# Editing a minibinder against a bacterial DUF721 domain-containing protein

Target, the DUF721 domain-containing protein: MRKFSDQPTPLGDVLRTMANRVKKVDLNIMEEIQALWPSLVEVAVAQSCHPEFVKKQVLIISVPSGAFAQQINLEQESILEGLSVLGDRAPRSLKTTQKP

Starting minibinder: SNNAGYPLPMDEEELRAEFADLAELKRLFRESDSIKELKTAIEDFEELIKMFEKLLNQFMKDDALAHQLSDAMRAALAEMKAILAEKIANQ

Structure prediction before any mutation:
Amino acid sequence: MRKFSDQPTPLGDVLRTMANRVKKVDLNIMEEIQALWPSLVEVAVAQSCHPEFVKKQVLIISVPSGAFAQQINLEQESILEGLSVLGDRAPRSLKTTQKP
Amino acid sequence: SNNAGYPLPMDEEELRAEFADLAELKRLFRESDSIKELKTAIEDFEELIKMFEKLLNQFMKDDALAHQLSDAMRAALAEMKAILAEKIANQ
């Protein structure tokens, strides 16, 4: 098997660079996270707070208020433990953002 | 920063970097005489567009710069396919 016997072409390098910026956002894991979400949090949180995406291993969760953000922060370790079943792709931290 | 409001999966700096690389992609595509390389590049670029459009449709539907990038990518794809066809016809 050939290993680095072909130099990457400039054309291939540009495409790889462009693709890597898009790939930082892991959309495939979000279906799995969203399926687990109701089992990880209380029903009020599940209905009002929404996992949006993972970027650089941080799960972004939209919340309607600071009270919900505080509840998620208090439960952060438990939520991350529950998500660890997703293996190496699991987010390492959570971040809340308030919907405009 | 994204912490000040609703975070976007790709920020303005990242979108502008894609525009710059898109321009470079078109230049390099036109300069290459390798039909195999050009066909591979088109296939890879089509997949890139699909990945980007998923982000656009899910998270950036109201972002004008992201829509401009999507339009530019699709226009570039059409241009690249025309260049490939011309190069095949001229071999």

All structures and binding outcomes here are computed predictions, and none comes from an experiment.

## Design 1

In the binder's first helix, Glu24 grazes the target's Val14. What does lysine in place of Glu24 do?

Result: Predicted binding is essentially unchanged, so the starting sequence remains the working design. The lysine rests against Val14, as does the binder's Leu25, but this peripheral position seems to accept either charge.

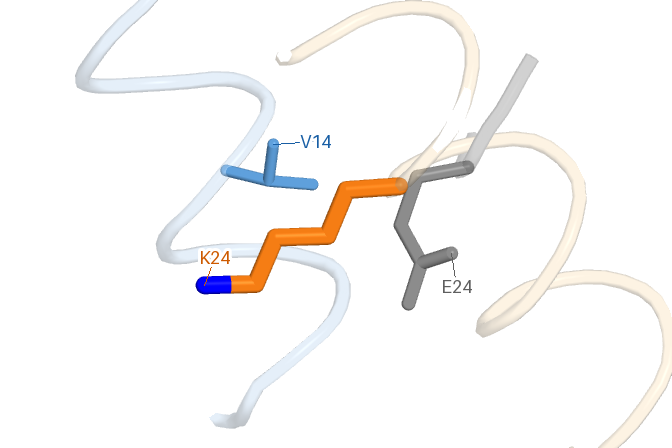
Lysine in place of Glu24 near the target's Val14, with the old side chain gray, the new one orange and target residues blue. Only one of the repeated predictions is pictured each time, with dashes for its possible hydrogen bonds; the discussion ignores those that don't recur across predictions.

## Design 2

The binder's Tyr6, in the N-terminal loop, lies against the target's Thr97 and Lys99. How does asparagine in place of Tyr6 fare?

Result: The calculation has no real preference, and the edit is dropped. Asparagine makes no lasting target contact, which suggests that the ring contributes little.

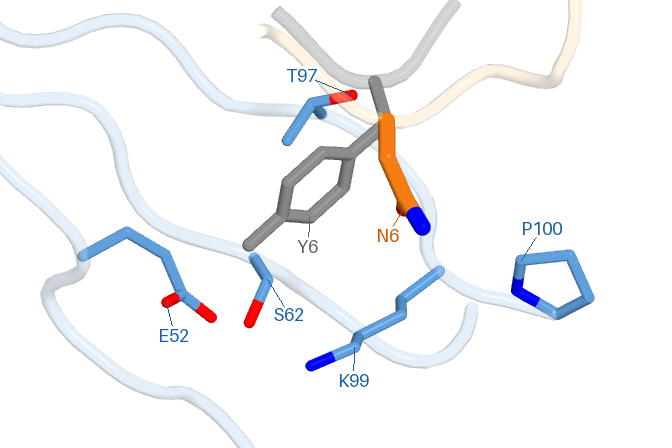
Asparagine in place of Tyr6, with target residues including Thr97, Lys99 and Pro100.

## Design 3

Leu28, in the binder's first helix, meets the target's Pro10 and Leu11. What follows from isoleucine in place of Leu28?

Result: Predicted binding holds steady, and leucine stays. Isoleucine reaches the same nonpolar partners, so either shape apparently serves, although the binder's Glu37 loses its hydrogen bond to the target's Thr9.

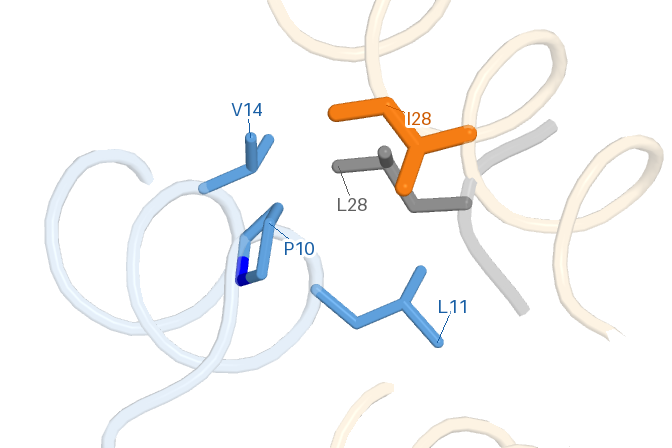
Isoleucine in place of Leu28, beside the target's Pro10, Leu11 and Val14.

## Design 4

In the binder's second helix, Leu48 touches the target's Met18, Ala19 and Val22. What is the effect of glutamate in place of Leu48?

Result: The edit is neither favored nor disfavored by the calculation, and is set aside. Glutamate keeps Met18 and Ala19 but loses Val22. Its methylene groups may stand in for leucine while the charge reaches water.

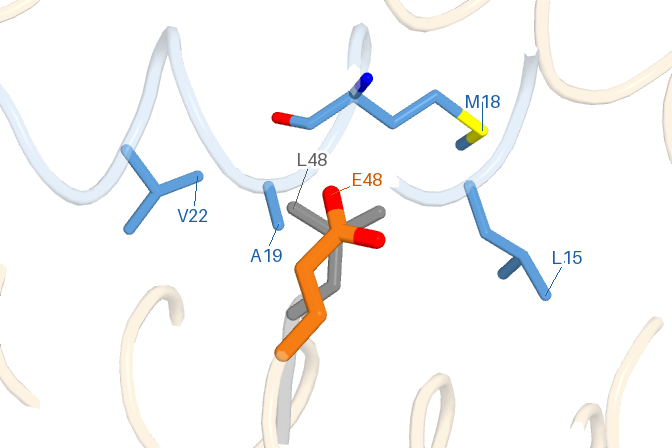
Glutamate in place of Leu48, with the target's Leu15, Met18, Ala19 and Val22.

## Design 5

Ala41, in the binder's second helix, contacts the target's Leu11. How does the bulkier isoleucine in place of Ala41 compare?

Result: The two come out about even in the prediction, and alanine stays. Isoleucine reaches the target's Leu15 as well as Leu11, so there appears to be room, but filling it brings no evident benefit.

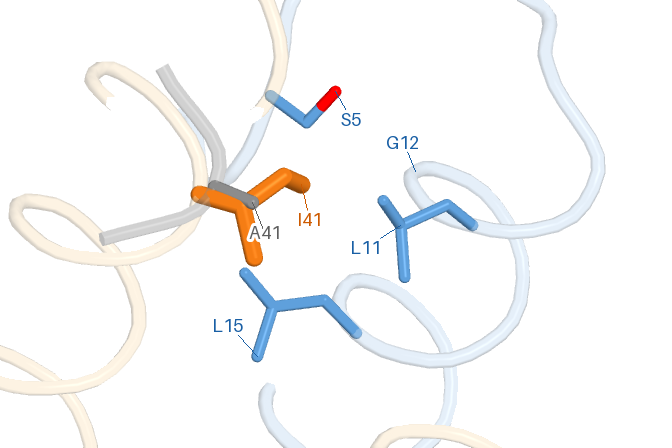
Isoleucine in place of Ala41, with target residues including Leu11 and Leu15.

## Design 6

The binder's Ala17, in the first helix, sits against the target's Arg21. What happens with glycine in place of Ala17?

Result: Little changes in predicted binding, and the edit is not kept. Glycine only brushes Arg21, so alanine's methyl group is probably a minor contributor.

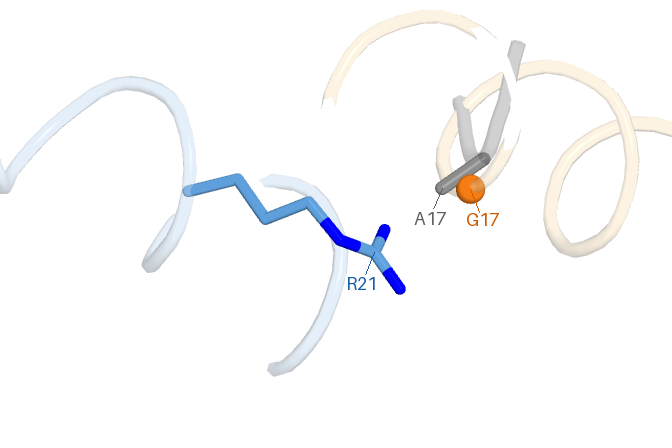
Glycine in place of Ala17, next to the target's Arg21.

## Design 7

Near the binder's N-terminus, Asn3 makes glancing contact with the target's Lys95. What comes of glutamate in place of Asn3?

Result: The calculation is indifferent, and asparagine stays. Glutamate finds no stable partner despite the nearby positive charge, perhaps because the chain end is too mobile.

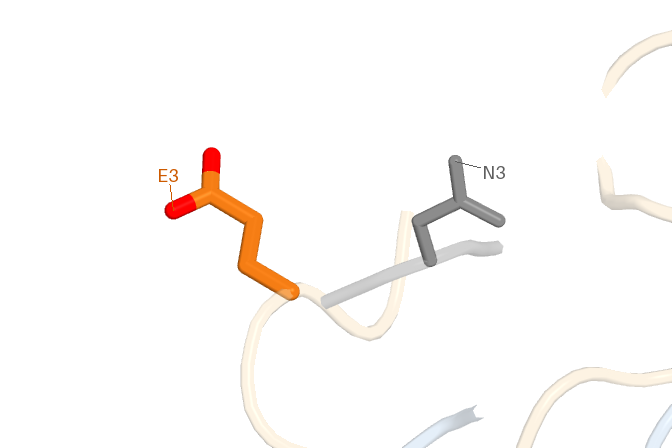
Glutamate in place of Asn3, with the old binder overlaid on the new pose and no target residue close enough to draw.

## Design 8

Phe52, in the binder's second helix, presses against the target's Val22. How does histidine in place of Phe52 fare?

Result: The edit is predicted to impair binding and is discarded. Histidine hardly reaches Val22, and the binder's Tyr6, Pro7 and Pro9 lose contact with the target's Lys99, Ile60 and Val25, respectively. A smaller, more polar ring probably suits valine poorly and may also unsettle the binder's loop.

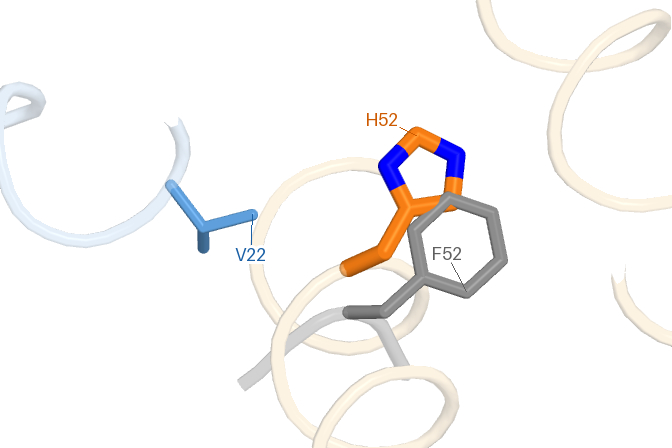
Histidine in place of Phe52, beside the target's Val22.

## Design 9

In the binder's first helix, Asp21 touches the target's Val14 and Met18 and forms a salt bridge with its Arg21. What does leucine in place of Asp21 do?

Result: It is strongly disfavored by the calculation, and aspartate stays. The variant cannot be placed reliably on the target, so its contacts are unknown. Leucine might suit the nonpolar neighbors, but it cannot pair with arginine, and that loss is a plausible cause.

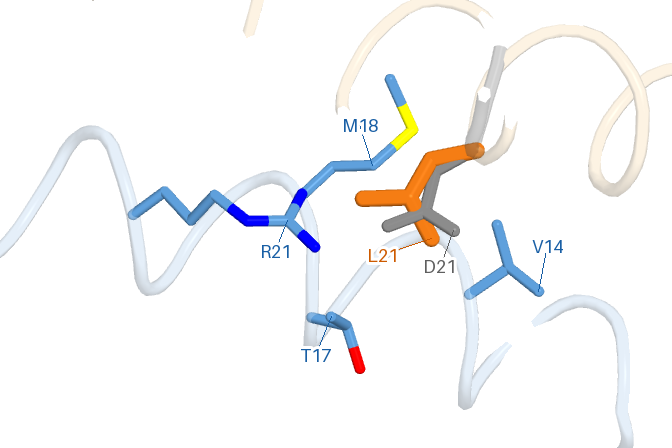
Leucine in place of Asp21, with the variant overlaid on the earlier design's pose near the target's Val14, Thr17, Met18 and Arg21.

## Design 10

Pro7, in the binder's N-terminal loop, rests on Ile60 and Thr97 in the target's strands. What is the effect of glutamate in place of Pro7?

Result: The edit is predicted to improve binding and enters the working design. Glutamate keeps both contacts, adds a salt bridge to the target's Lys95 and makes a backbone hydrogen bond to Thr97. The gain may come from both the complementary charge and a backbone NH, which proline lacks.

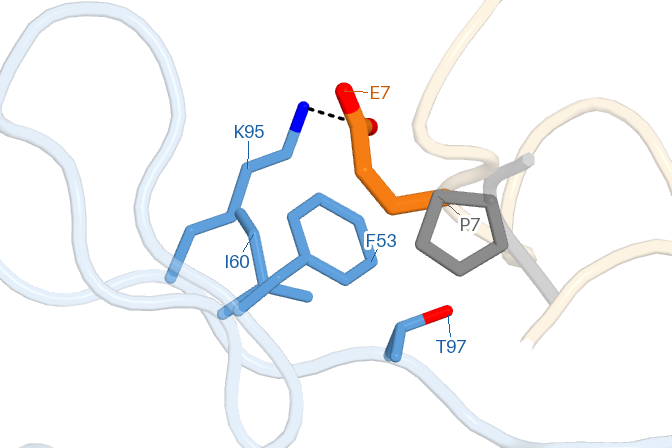
Glutamate in place of Pro7, with the target's Phe53, Ile60, Lys95 and Thr97.

## Design 11

Ala4, in the same binder loop, has no lasting target contact. What follows from proline in place of Ala4?

Result: Predicted binding matches that of the working design, which keeps alanine. Proline also stays clear of the target, so stiffening the chain here seems to matter little.

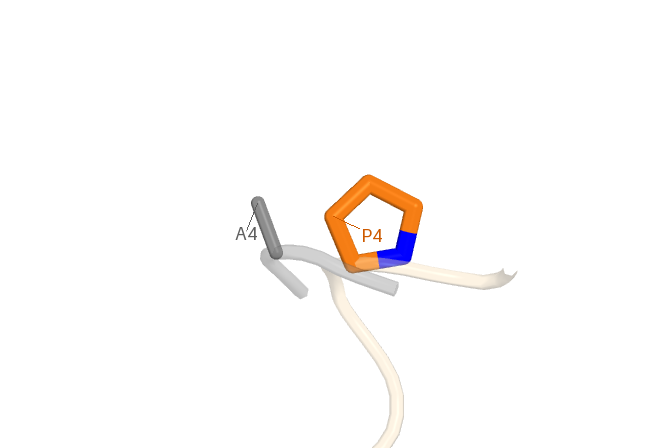
Proline in place of Ala4, with no target residue near enough to draw.

## Design 12

Ser32, in the loop after the binder's first helix, has no regular partner on the target. How does threonine in place of Ser32 compare?

Result: The calculation rates them alike, and serine stays. Threonine touches the target's Leu11, and the binder's Gly5 gains a backbone hydrogen bond with the target's Gln98. These additions are apparently too marginal to count.

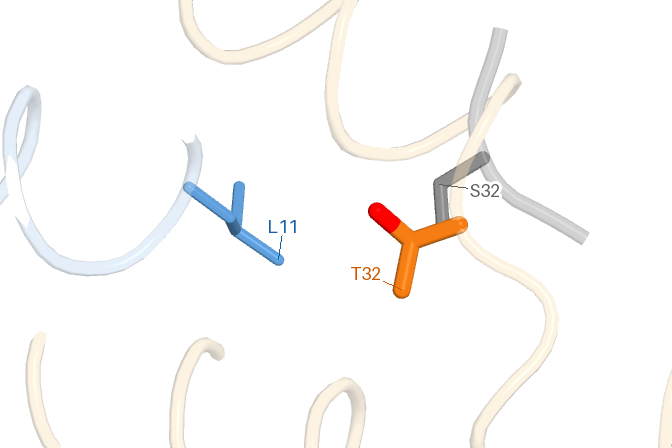
Threonine in place of Ser32, beside the target's Leu11.

## Design 13

In the binder's second helix, Phe45 lies against the target's Leu15. What happens with leucine in place of Phe45?

Result: No clear shift in binding is predicted, and phenylalanine stays. Leucine only skims Leu15, while the binder's Asp44 comes into contact with it. The smaller side chain seems tolerable in this working design.

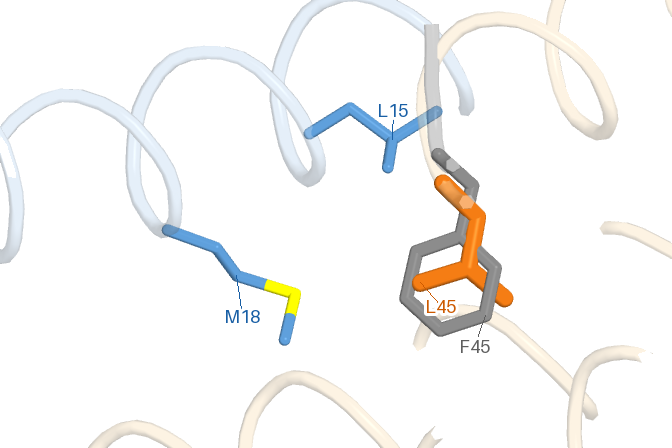
Leucine in place of Phe45, with the target's Leu15 and Met18.

## Design 14

Leu55, in the binder's second helix, contacts the target's Val22, Val25 and Leu27. What comes of isoleucine in place of Leu55?

Result: Predicted binding stays level, and the edit is left out. Isoleucine gives up Val22 but holds Val25 and Leu27, which probably preserves enough nonpolar contact.

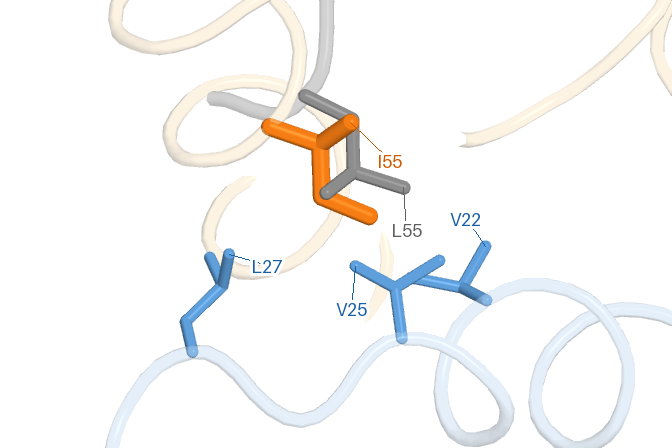
Isoleucine in place of Leu55, among the target's Val22, Val25 and Leu27.

## Design 15

The binder's Glu14, in the first helix, forms a salt bridge with the target's Lys55. How does glutamine in place of Glu14 fare?

Result: The calculation disfavors the edit, so glutamate stays. Glutamine still hydrogen-bonds to Lys55, and the other contacts persist. Because the two side chains are similar in shape, the missing negative charge is the likely reason.

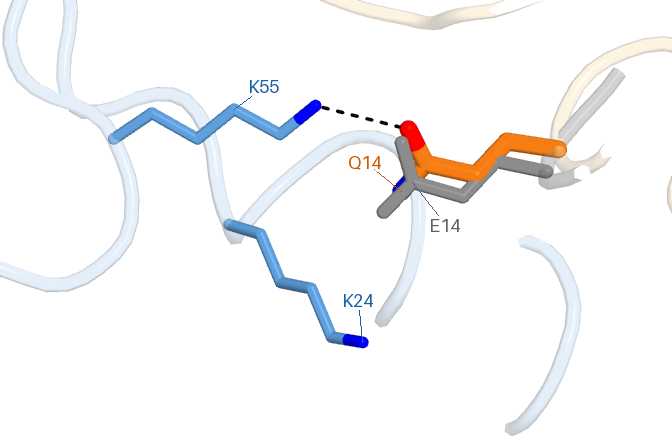
Glutamine in place of Glu14, with the target's Lys24 and Lys55.

## Design 16

Ser34, in the loop leading into the binder's second helix, makes no lasting target contact. What does aspartate in place of Ser34 do?

Result: The edit is predicted to improve binding greatly and joins Glu7 in the working design. Aspartate makes no steady contact either. Elsewhere, the binder's Lys54 gains a hydrogen bond to the target's Asn28, while nonpolar contacts are both gained and lost.

These shifts do not explain so large a gain. Aspartate might stabilize the start of the helix or complement the target's positive charge from a distance.

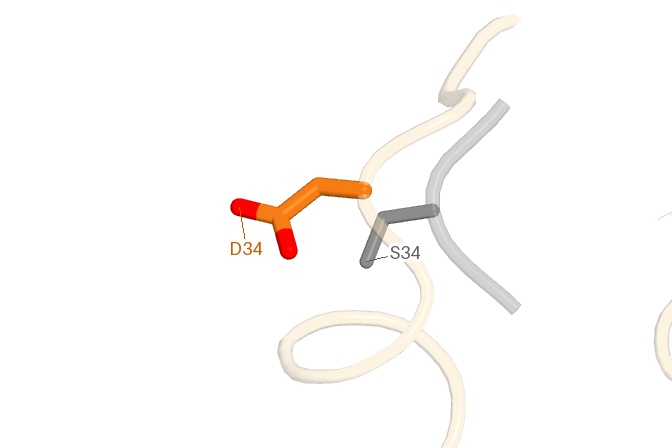
Aspartate in place of Ser34, with no target residue within drawing range.

## Design 17

With Asp34 present, the binder's Phe45 still lies against the target's Leu15. What is the effect of leucine in place of Phe45 now?

Result: This time it is predicted to impair binding severely, and phenylalanine stays. As in Design 13, leucine only skims Leu15 and the binder's Asp44 meets that residue. The hydrogen bond from the binder's Lys54 to the target's Asn28 also disappears.

The local changes are too similar to explain the different outcomes. The arrangement reached with Asp34 may depend more on the large ring, so tolerance in one background need not transfer to another.

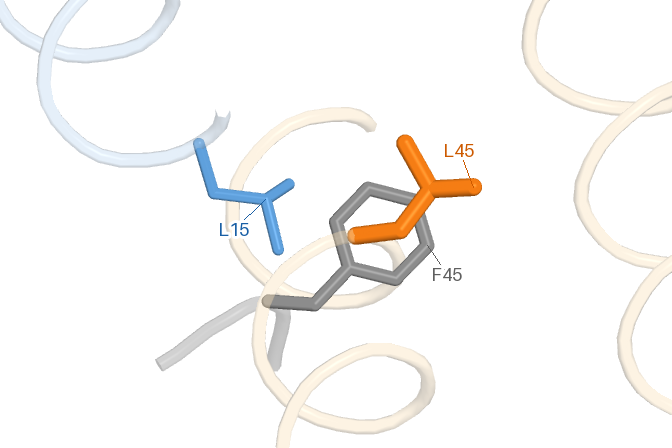
Leucine in place of Phe45 in the Asp34 background, beside the target's Leu15.

## Design 18

Gln58, in the binder's second helix, hydrogen-bonds to the backbone of the target's Leu27. What follows from aspartate in place of Gln58?

Result: The calculation strongly disfavors the edit, and glutamine stays. Aspartate has no stable target contact, and the bond between the binder's Lys54 and the target's Asn28 is lost. A shorter side chain that cannot donate a hydrogen bond probably fails to secure this target loop.

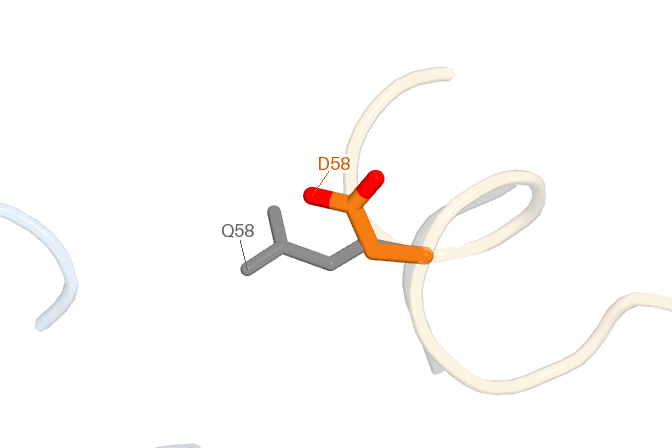
Aspartate in place of Gln58, with the old binder overlaid on the new pose and no target residue close enough to draw.

## What the predictions favor

Design 16 is the best overall, with glutamate in place of Pro7 and aspartate in place of Ser34. Its interface is confidently modelled, and its predicted binding is far better than at the start.

Final minibinder: SNNAGYELPMDEEELRAEFADLAELKRLFRESDDIKELKTAIEDFEELIKMFEKLLNQFMKDDALAHQLSDAMRAALAEMKAILAEKIANQ

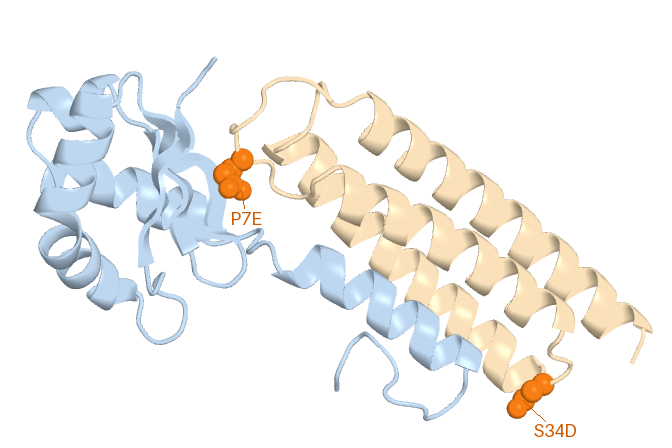
The whole final complex, with the target pale blue, the binder pale orange and the side chains that differ from the start as orange spheres.

The predictions favor acidic binder residues facing the target's basic ones: Glu7 at Lys95, Glu14 at Lys55 and Asp21 at Arg21. They also favor an available backbone NH at binder position 7, glutamine at 58 for the target's Leu27 backbone, and aspartate at 34, for reasons that remain unclear.

Along the target's nonpolar helical face, they favor large hydrophobic rings: the binder's Phe52 at Val22 and, with Asp34 present, Phe45 at Leu15. Binder positions 28, 41 and 55 accept alternative aliphatic side chains, and positions 3, 4, 6, 17, 24, 32 and 48 tolerate the edits tried, though all were tested before Asp34 was added.

The changes to avoid, by these calculations, are removing the binder's charge at 14 or 21, putting a polar ring at 52, shrinking the side chain at 45 alongside Asp34, and putting a short acid at 58.